Researcher: The target is NADH-quinone oxidoreductase subunit E from Eubacteriales, and the binder is a 93-residue minibinder.

Target sequence: MQINENEVLNERTREILDYYRGLPERSSQEAIVEMLRELQGVHGCISPYVLEQAAEAAGVRDSMVQAICKRYPSLKTTPYSHEIILCTGRNCAAKGSLTVMDELRKRLGVGKNGISEDGTVCLRTRNCLKNCRRAPNVMVDGRMYSGLDAEAILRELKHR

Starting design: GRLISFRDLARVLREFLRDELPEEFNEIFGDYSEEEFYEFMAMLYGEYAGRIIDVDDLIDDILEFFMDFLGIDSSDFFDLRDIFERRIDRYLQ

Backbone model:
């Protein structure tokens, strides 16, 4: 029987789940997001275990919680510390963003879940970063950059 | 632009995903009824539920989301968008 810090975290986790399970609006997107933020504060990320427990408490399918996590970048399903959002829209692709994407995936060892081999970087793509006049565009940890190739983006990560 | 009800957009989207991405669709939505899929859409895009939508306002965001959610590489976006748009146009005929 494991009764160390894991048991303490399970108790706080139960308190959170019980509170949200009791809300009349427990199945609303707002309530689910708030519950997930509290759970992330306890567990560091929304692991598969946390996701399943949250779905049960909210009375929704696991797939709904998964979708909410995808729509809210602050909800991390893995414990990465850096995020790259690369524009792959038509104008940016015409100016080489797909080549940048392929090189970043190769250099960082990004798997199908978008997470680098060492687990520290999440690579996402969007088809519009609303800065099309300065394509190709990339956001690194929420800051917009334009005209960077893969090497420049990797150099920016090193300075963080 | 082209106007469609949110419910009909969700229906066309479901049919599009099921037909073009059947393995990926079925892995997540295979046991969803059509009404459950609509409820999923209405939950995520609640500000549009019950409304008439300009297709051009939402088509890119919805497709981008579902491609990412289903694990489809972003390089396929424009081809899939053309197909999805043609299905919407056919529905509106």
């Amino acid at each position: 029987m494991q009764i160390n810090e894991n048991e303490v975290l399970n108790e706080r986790t139960r308190e959170i789940l019980d509170y949200y399970r009791g809300l009349p609006e427990r199945s609303s997107q707002e309530a689910i997001v708030e519950m997930l933020r509290e759970l992330q504060g306890v567990h560091g990320c929304i692991s598969p275990y946390v996701l399943e427990q949250a779905a049960e408490a909210a009375g929704v399918r696991d797939s709904m919680v998964q979708a909410i996590c995808k729509r809210y970048p602050s909800l991390k399903t893995t414990p990465y510390s850096h995020e790259i959002i690369l524009c792959t829209g038509r104008n940016c692709a015409a100016k080489g963003s797909l080549t940048v994407m392929d090189e970043l995936r190769k250099r960082l060892g990004v798997g199908k879940n978008g997470i680098s081999e060492d687990g520290t970087v999440c690579l996402r793509t969007r088809n519009c970063l609303k800065n099309c006049r300065r394509a190709p565009n990339v956001m690194v940890d929420g800051r917009m950059y334009s005209g960077l190739d893969a090497e420049a983006i990797l150099r920016e990560l090193k300075h963080r | 632009g082209r106007l469609i009800s949110f419910r009909d957009l969700a229906r066309v989207l479901r049919e599009f995903l099921r037909d073009e991405l059947p393995e990926e669709f079925n892995e997540i939505f295979g046991d969803y009824s059509e009404e459950e899929f609509y409820e999923f859409m209405a939950m995520l895009y609640g500000e549009y539920a019950g409304r008439i939508i300009d297709v051009d306002d939402l088509i890119d965001d919805i497709l981008e989301f579902f491609m990412d959610f289903l694990g489809i590489d972003s390089s396929d976006f424009f081809d899939l968008r053309d197909i999805f748009e043609r299905r919407i146009d056919r529905y509106l005929q």

How does this design sit on the target?

Modeller: All structures and binding changes here are computed, not measured. The binder's Phe40 and Leu44 in helix 3, and Phe65 and Phe69 in helix 4, gather around the target helix bearing Met64, Ala67 and Ile68. Binder acids pair with the target's Arg61, Lys70 and Arg105, while helix 5 reaches target loops at Arg90 and Asn127.

Researcher: What happens to affinity when Ser75Arg is introduced into the binder?

Modeller: Predicted affinity rises, making this the current lead. Ser75, in helix 5, has no lasting target contact. Arginine reaches the target's Leu98 and forms a salt bridge with its Asp102, apparently outweighing repulsion from its nearby Arg105. Binder Glu64 also gains a hydrogen bond to target Asn127.

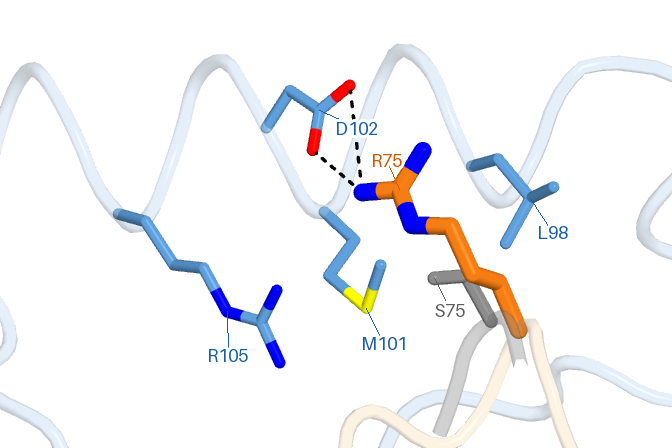
Ser75Arg, with the old side chain gray, the new one orange, and target Leu98, Met101, Asp102 and Arg105 blue. Dashes in these pictures mark polar contacts in a single prediction; only those that persist from model to model count as bonds in the text.

Researcher: What does Phe77Ile do to affinity?

Modeller: Reduces it, in the prediction, so Phe77 stays. This helix 5 ring rests against target Asn127, which the shorter, branched isoleucine seems unable to reach. Binder Glu64 also loses its new hydrogen bond.

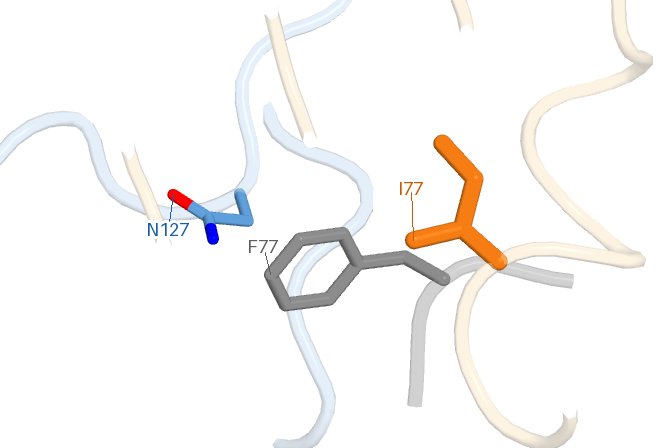
Phe77Ile beside target Asn127.

Researcher: Suppose Gly71Tyr and Ser74Pro go in together. What happens to binding?

Modeller: Predicted binding increases, and both join the current lead. The loop glycine only grazes target Lys112, whereas tyrosine lies against Lys112 and Asn113. In helix 5, proline gives up serine's hydrogen bonds to target Thr88 and Thr125, but still touches Thr125 and adds Met101. Extra buried surface may explain the gain, though neither substitution can be credited alone.

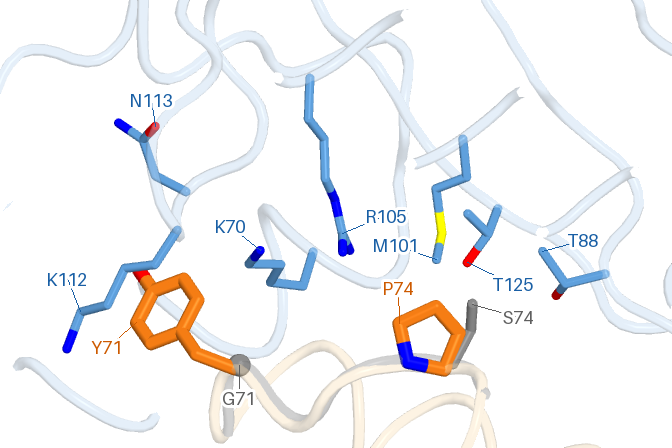
Gly71Tyr and Ser74Pro with target Thr88, Met101, Lys112, Asn113 and Thr125.

Researcher: What happens to affinity with Gly46Pro and Phe69Leu?

Modeller: Modelled affinity holds steady, and neither is kept. Loop position 46 goes from no stable contact to brushing target Gln29 and Arg71. Leucine at 69 retains target Ala67 and trades Gln66 for Lys70, plausibly an even exchange.

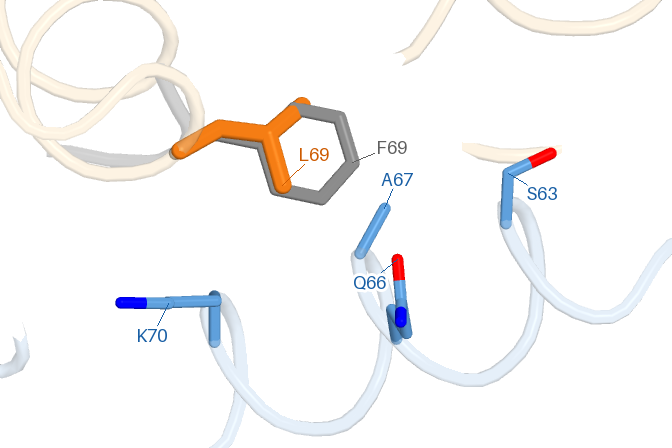
Phe69Leu with target Ser63, Gln66, Ala67 and Lys70.

Researcher: What do Asp73Gln and Phe78Asn do to affinity?

Modeller: They are predicted to reduce it, so the current lead stands. Neutral glutamine loses the loop aspartate's salt bridge to target Arg105. In helix 5, asparagine keeps phenylalanine's contact with target Arg90 but not Gly89, and binder Glu64 loses a hydrogen bond to target Asn127. Binder Asp82 now pairs with target Arg90, binder Pro74 meets target Thr88, and binder Arg75 escapes its like-charge neighbour, but these apparently fail to compensate. This round alone cannot apportion the loss.

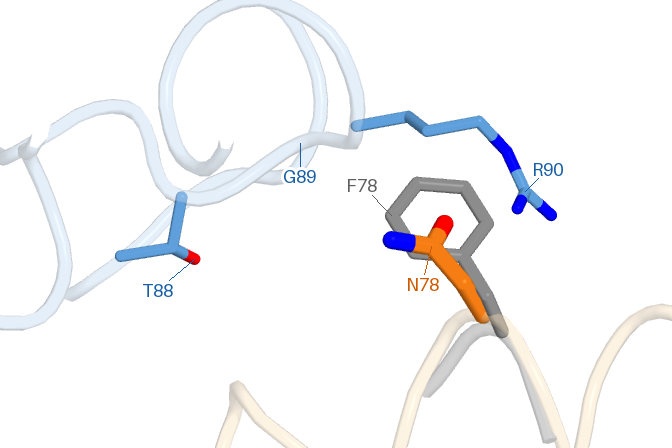
Phe78Asn with target Thr88, Gly89 and Arg90.

Researcher: Say Tyr32Lys and Leu44Tyr are introduced. What happens to binding?

Modeller: Predicted binding decreases sharply, and both are dropped. In the current lead, loop residue Tyr32 leans on target Arg61 and hydrogen-bonds to Ser63, while Leu44 nestles among target Met64, Ala67, Ile68 and Arg71. The variant cannot be placed reliably, so there are no new contacts to interpret. Lysine might repel Arg61, and tyrosine might crowd the leucine's site, but both are conjecture.

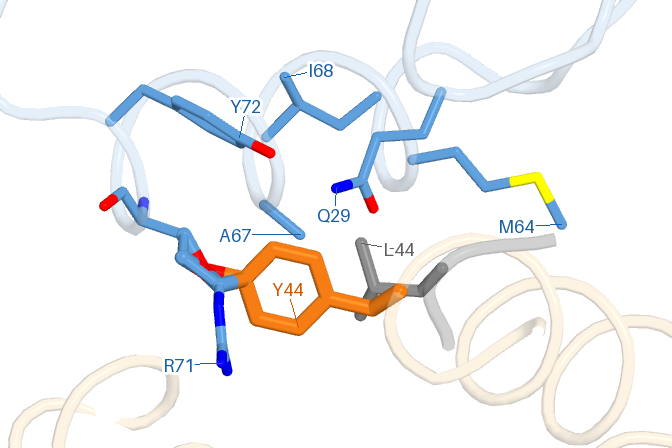
Leu44Tyr with target Gln29, Met64, Ala67, Ile68, Arg71 and Tyr72.

Researcher: What happens to affinity with Leu44Phe alone?

Modeller: Computed affinity falls, so leucine stays. Phenylalanine touches the same patch, but the backbone hydrogen bonds to target Gln29 and Arg71 disappear. Despite some new contacts elsewhere, binder Glu47 loses its salt bridge to target Arg71, binder Phe65 leaves target Ala67, and binder Glu64 loses a hydrogen bond. An aromatic ring probably shifts the fit, which is also consistent with the tyrosine round.

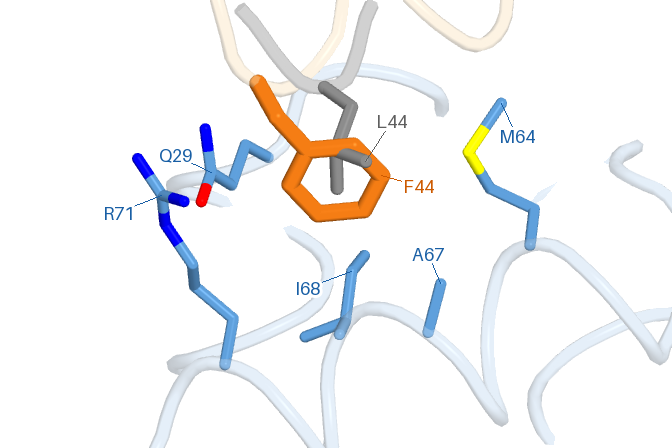
Leu44Phe with target Gln29, Met64, Ala67, Ile68 and Arg71.

Researcher: What does Phe78Asn do to affinity by itself?

Modeller: Leaves it about the same in the model, and it is not kept. Asparagine loses target Gly89 but stays against Arg90 and hydrogen-bonds to it. That points to Asp73Gln, alone or in combination, as the likely cause of the earlier pair's loss.

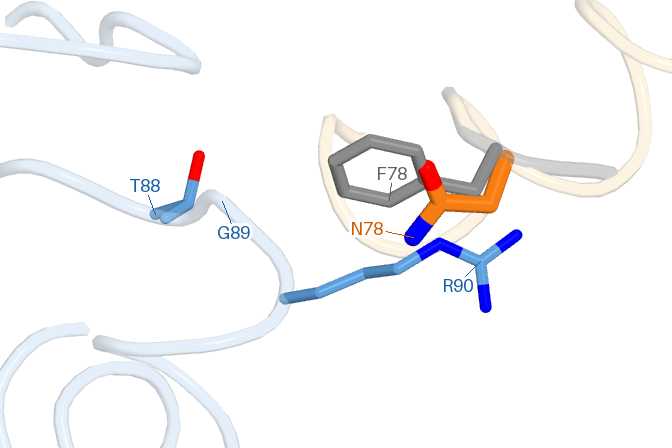
Phe78Asn near target Thr88, Gly89 and Arg90.

Researcher: If Phe78Trp goes in instead, what happens to binding?

Modeller: Predicted binding stays put, as does the current lead. The larger ring keeps target Arg90 but loses Gly89, so its extra surface seems to find nothing useful.

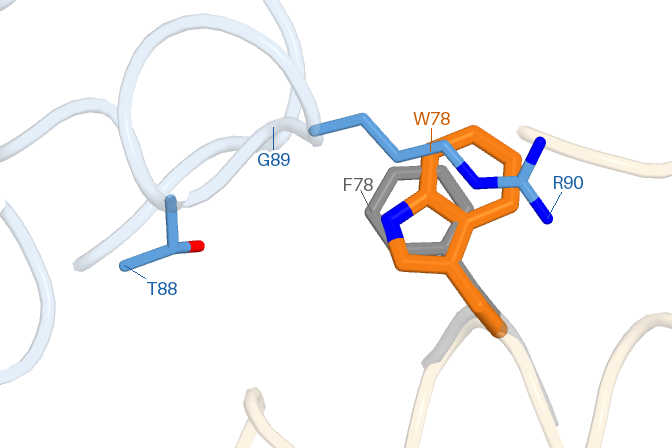
Phe78Trp with target Thr88, Gly89 and Arg90.

Researcher: What happens to affinity when Glu64Ala and Phe77Arg are introduced?

Modeller: Predicted affinity falls steeply, and neither is carried forward. Glu64, in helix 4, lies along target Arg126 and hydrogen-bonds to Asn127, including its backbone. Alanine's methyl group cannot make those bonds and only skims Asn127. Arginine at 77 also leaves Asn127, bonding to target Thr125 instead, while binder Pro74 gains target Thr88. Releasing Asn127 from both positions probably explains the drop, though each substitution's share is unknown.

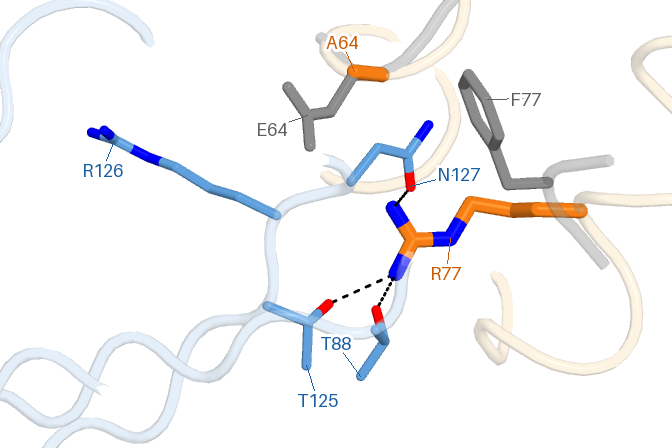
Glu64Ala and Phe77Arg with target Thr88, Thr125, Arg126 and Asn127.

Researcher: What does Met43Val do to affinity?

Modeller: It is expected to leave it much the same, so methionine remains. At this helix 3 position, valine preserves the backbone hydrogen bond to target Gln29 and the contact with Met64, and leans on Gln29 in place of Ser27. A smaller nonpolar side chain appears sufficient.

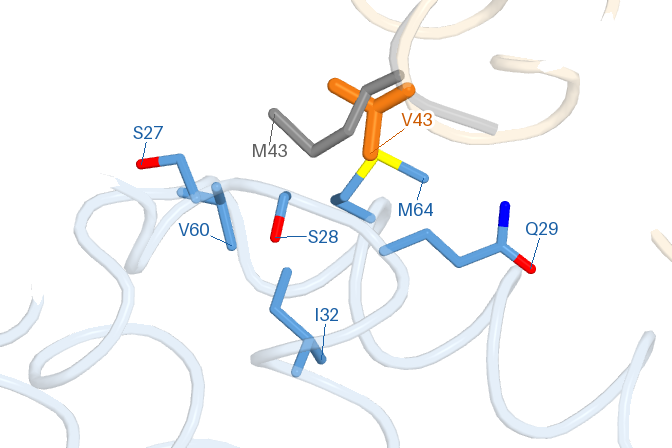
Met43Val with target residues including Ser27, Gln29 and Met64.

Researcher: Suppose the substitution is Tyr32Asp. What happens to binding?

Modeller: Computed binding stays level, and tyrosine is retained. Aspartate replaces tyrosine's contacts at target Arg61 and Ser63 with a salt bridge to Arg61. However, binder Asp31 and Glu36 lose their own bridges to that arginine, so it seems merely to change partners.

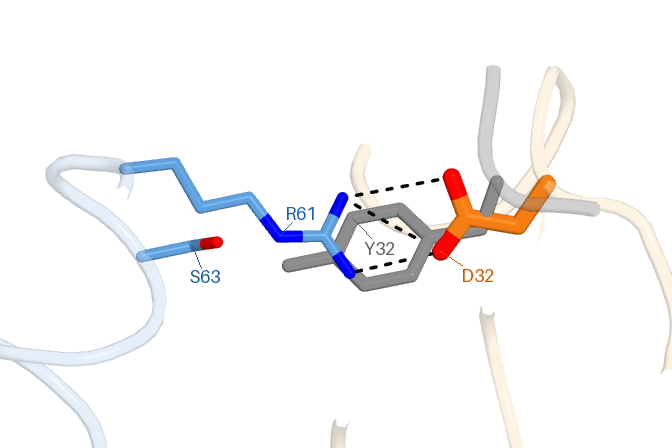
Tyr32Asp with target Arg61 and Ser63.

Researcher: What happens to affinity with Arg7Glu?

Modeller: Predicted affinity holds steady, and the current lead is unchanged. Neither side chain at this helix 1 position makes lasting contact with the target, which probably explains why reversing the charge matters so little.

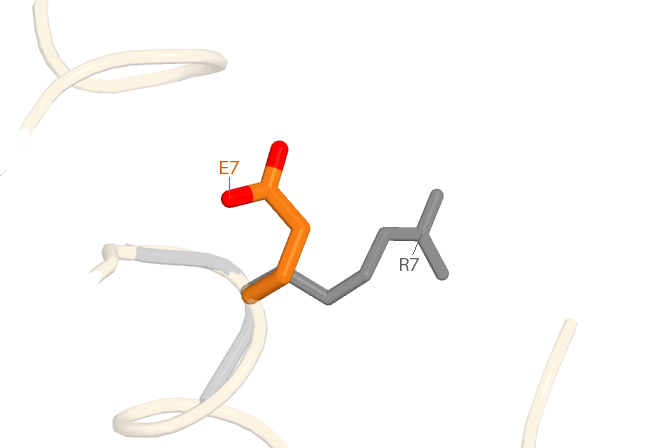
Arg7Glu, with no target residue near enough to be drawn.

Researcher: What does Phe78Tyr do to affinity?

Modeller: Leaves it essentially alone in the prediction, so it is not adopted. Tyrosine keeps the ring's contacts with target Gly89 and Arg90 and adds a hydrogen bond to the Arg90 backbone. That bond may only repay the cost of displacing water.

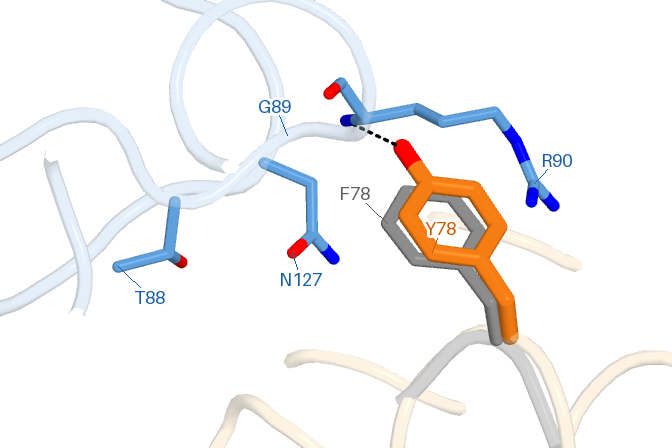
Phe78Tyr with target Thr88, Gly89, Arg90 and Asn127.

Researcher: Say Asp68Glu is combined with Phe78Asn. What happens to binding?

Modeller: Modelled binding stays put, and neither is kept. Asp68, in helix 4, rests against target Lys70 in a salt bridge, whereas the longer glutamate pairs with target Arg124 and Arg126. Asparagine at 78 again retains target Arg90 without Gly89. The acid appears to have comparable partners on either side.

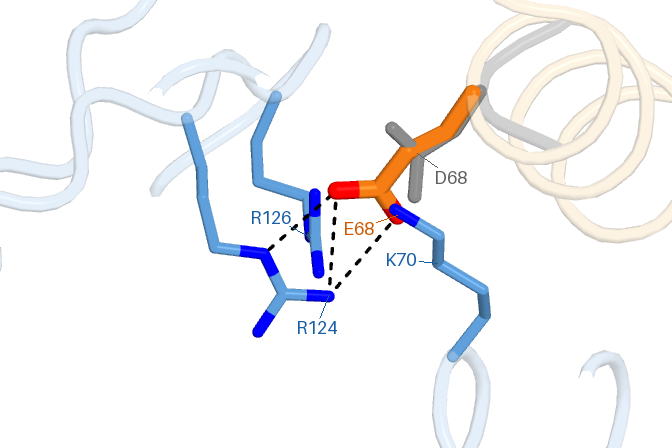
Asp68Glu with target Lys70, Arg124 and Arg126.

Researcher: Which design comes out best overall?

Modeller: The one carrying Ser75Arg, Gly71Tyr and Ser74Pro. It is predicted to bind far better than the start, and its interface is modelled with confidence.

Final design: GRLISFRDLARVLREFLRDELPEEFNEIFGDYSEEEFYEFMAMLYGEYAGRIIDVDDLIDDILEFFMDFLYIDPRDFFDLRDIFERRIDRYLQ

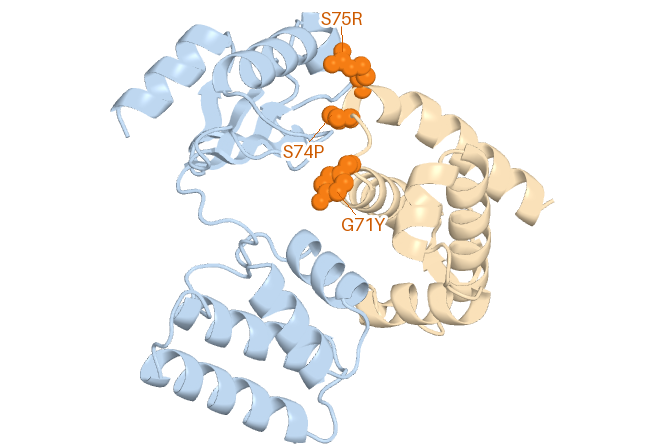
The whole final complex, with the target pale blue, the binder pale orange, and Gly71Tyr, Ser74Pro and Ser75Arg as orange spheres.

Researcher: What does this target want from a binder?

Modeller: The predictions favor a nonpolar core against target Met64, Ala67 and Ile68, with leucine at binder position 44. Binder Phe40 and Phe65 share that surface, though neither is varied. They also favor binder Glu64 and Phe77 together at target Asn127, and probably an acid at 73 facing target Arg105. The predicted gains come from arginine at 75, reaching target Leu98 and Asp102, and from tyrosine at 71 paired with proline at 74, covering target Lys112, Asn113 and Met101.

Binder position 78 accepts asparagine, tryptophan or tyrosine, 43 accepts valine and 32 accepts aspartate, all without predicted benefit, so a new hydrogen bond or salt bridge is not automatically a gain. The predictions favor avoiding aromatic bulk at 44, isoleucine at 77, and combinations that remove the acid at 73 or loosen the hold on target Asn127.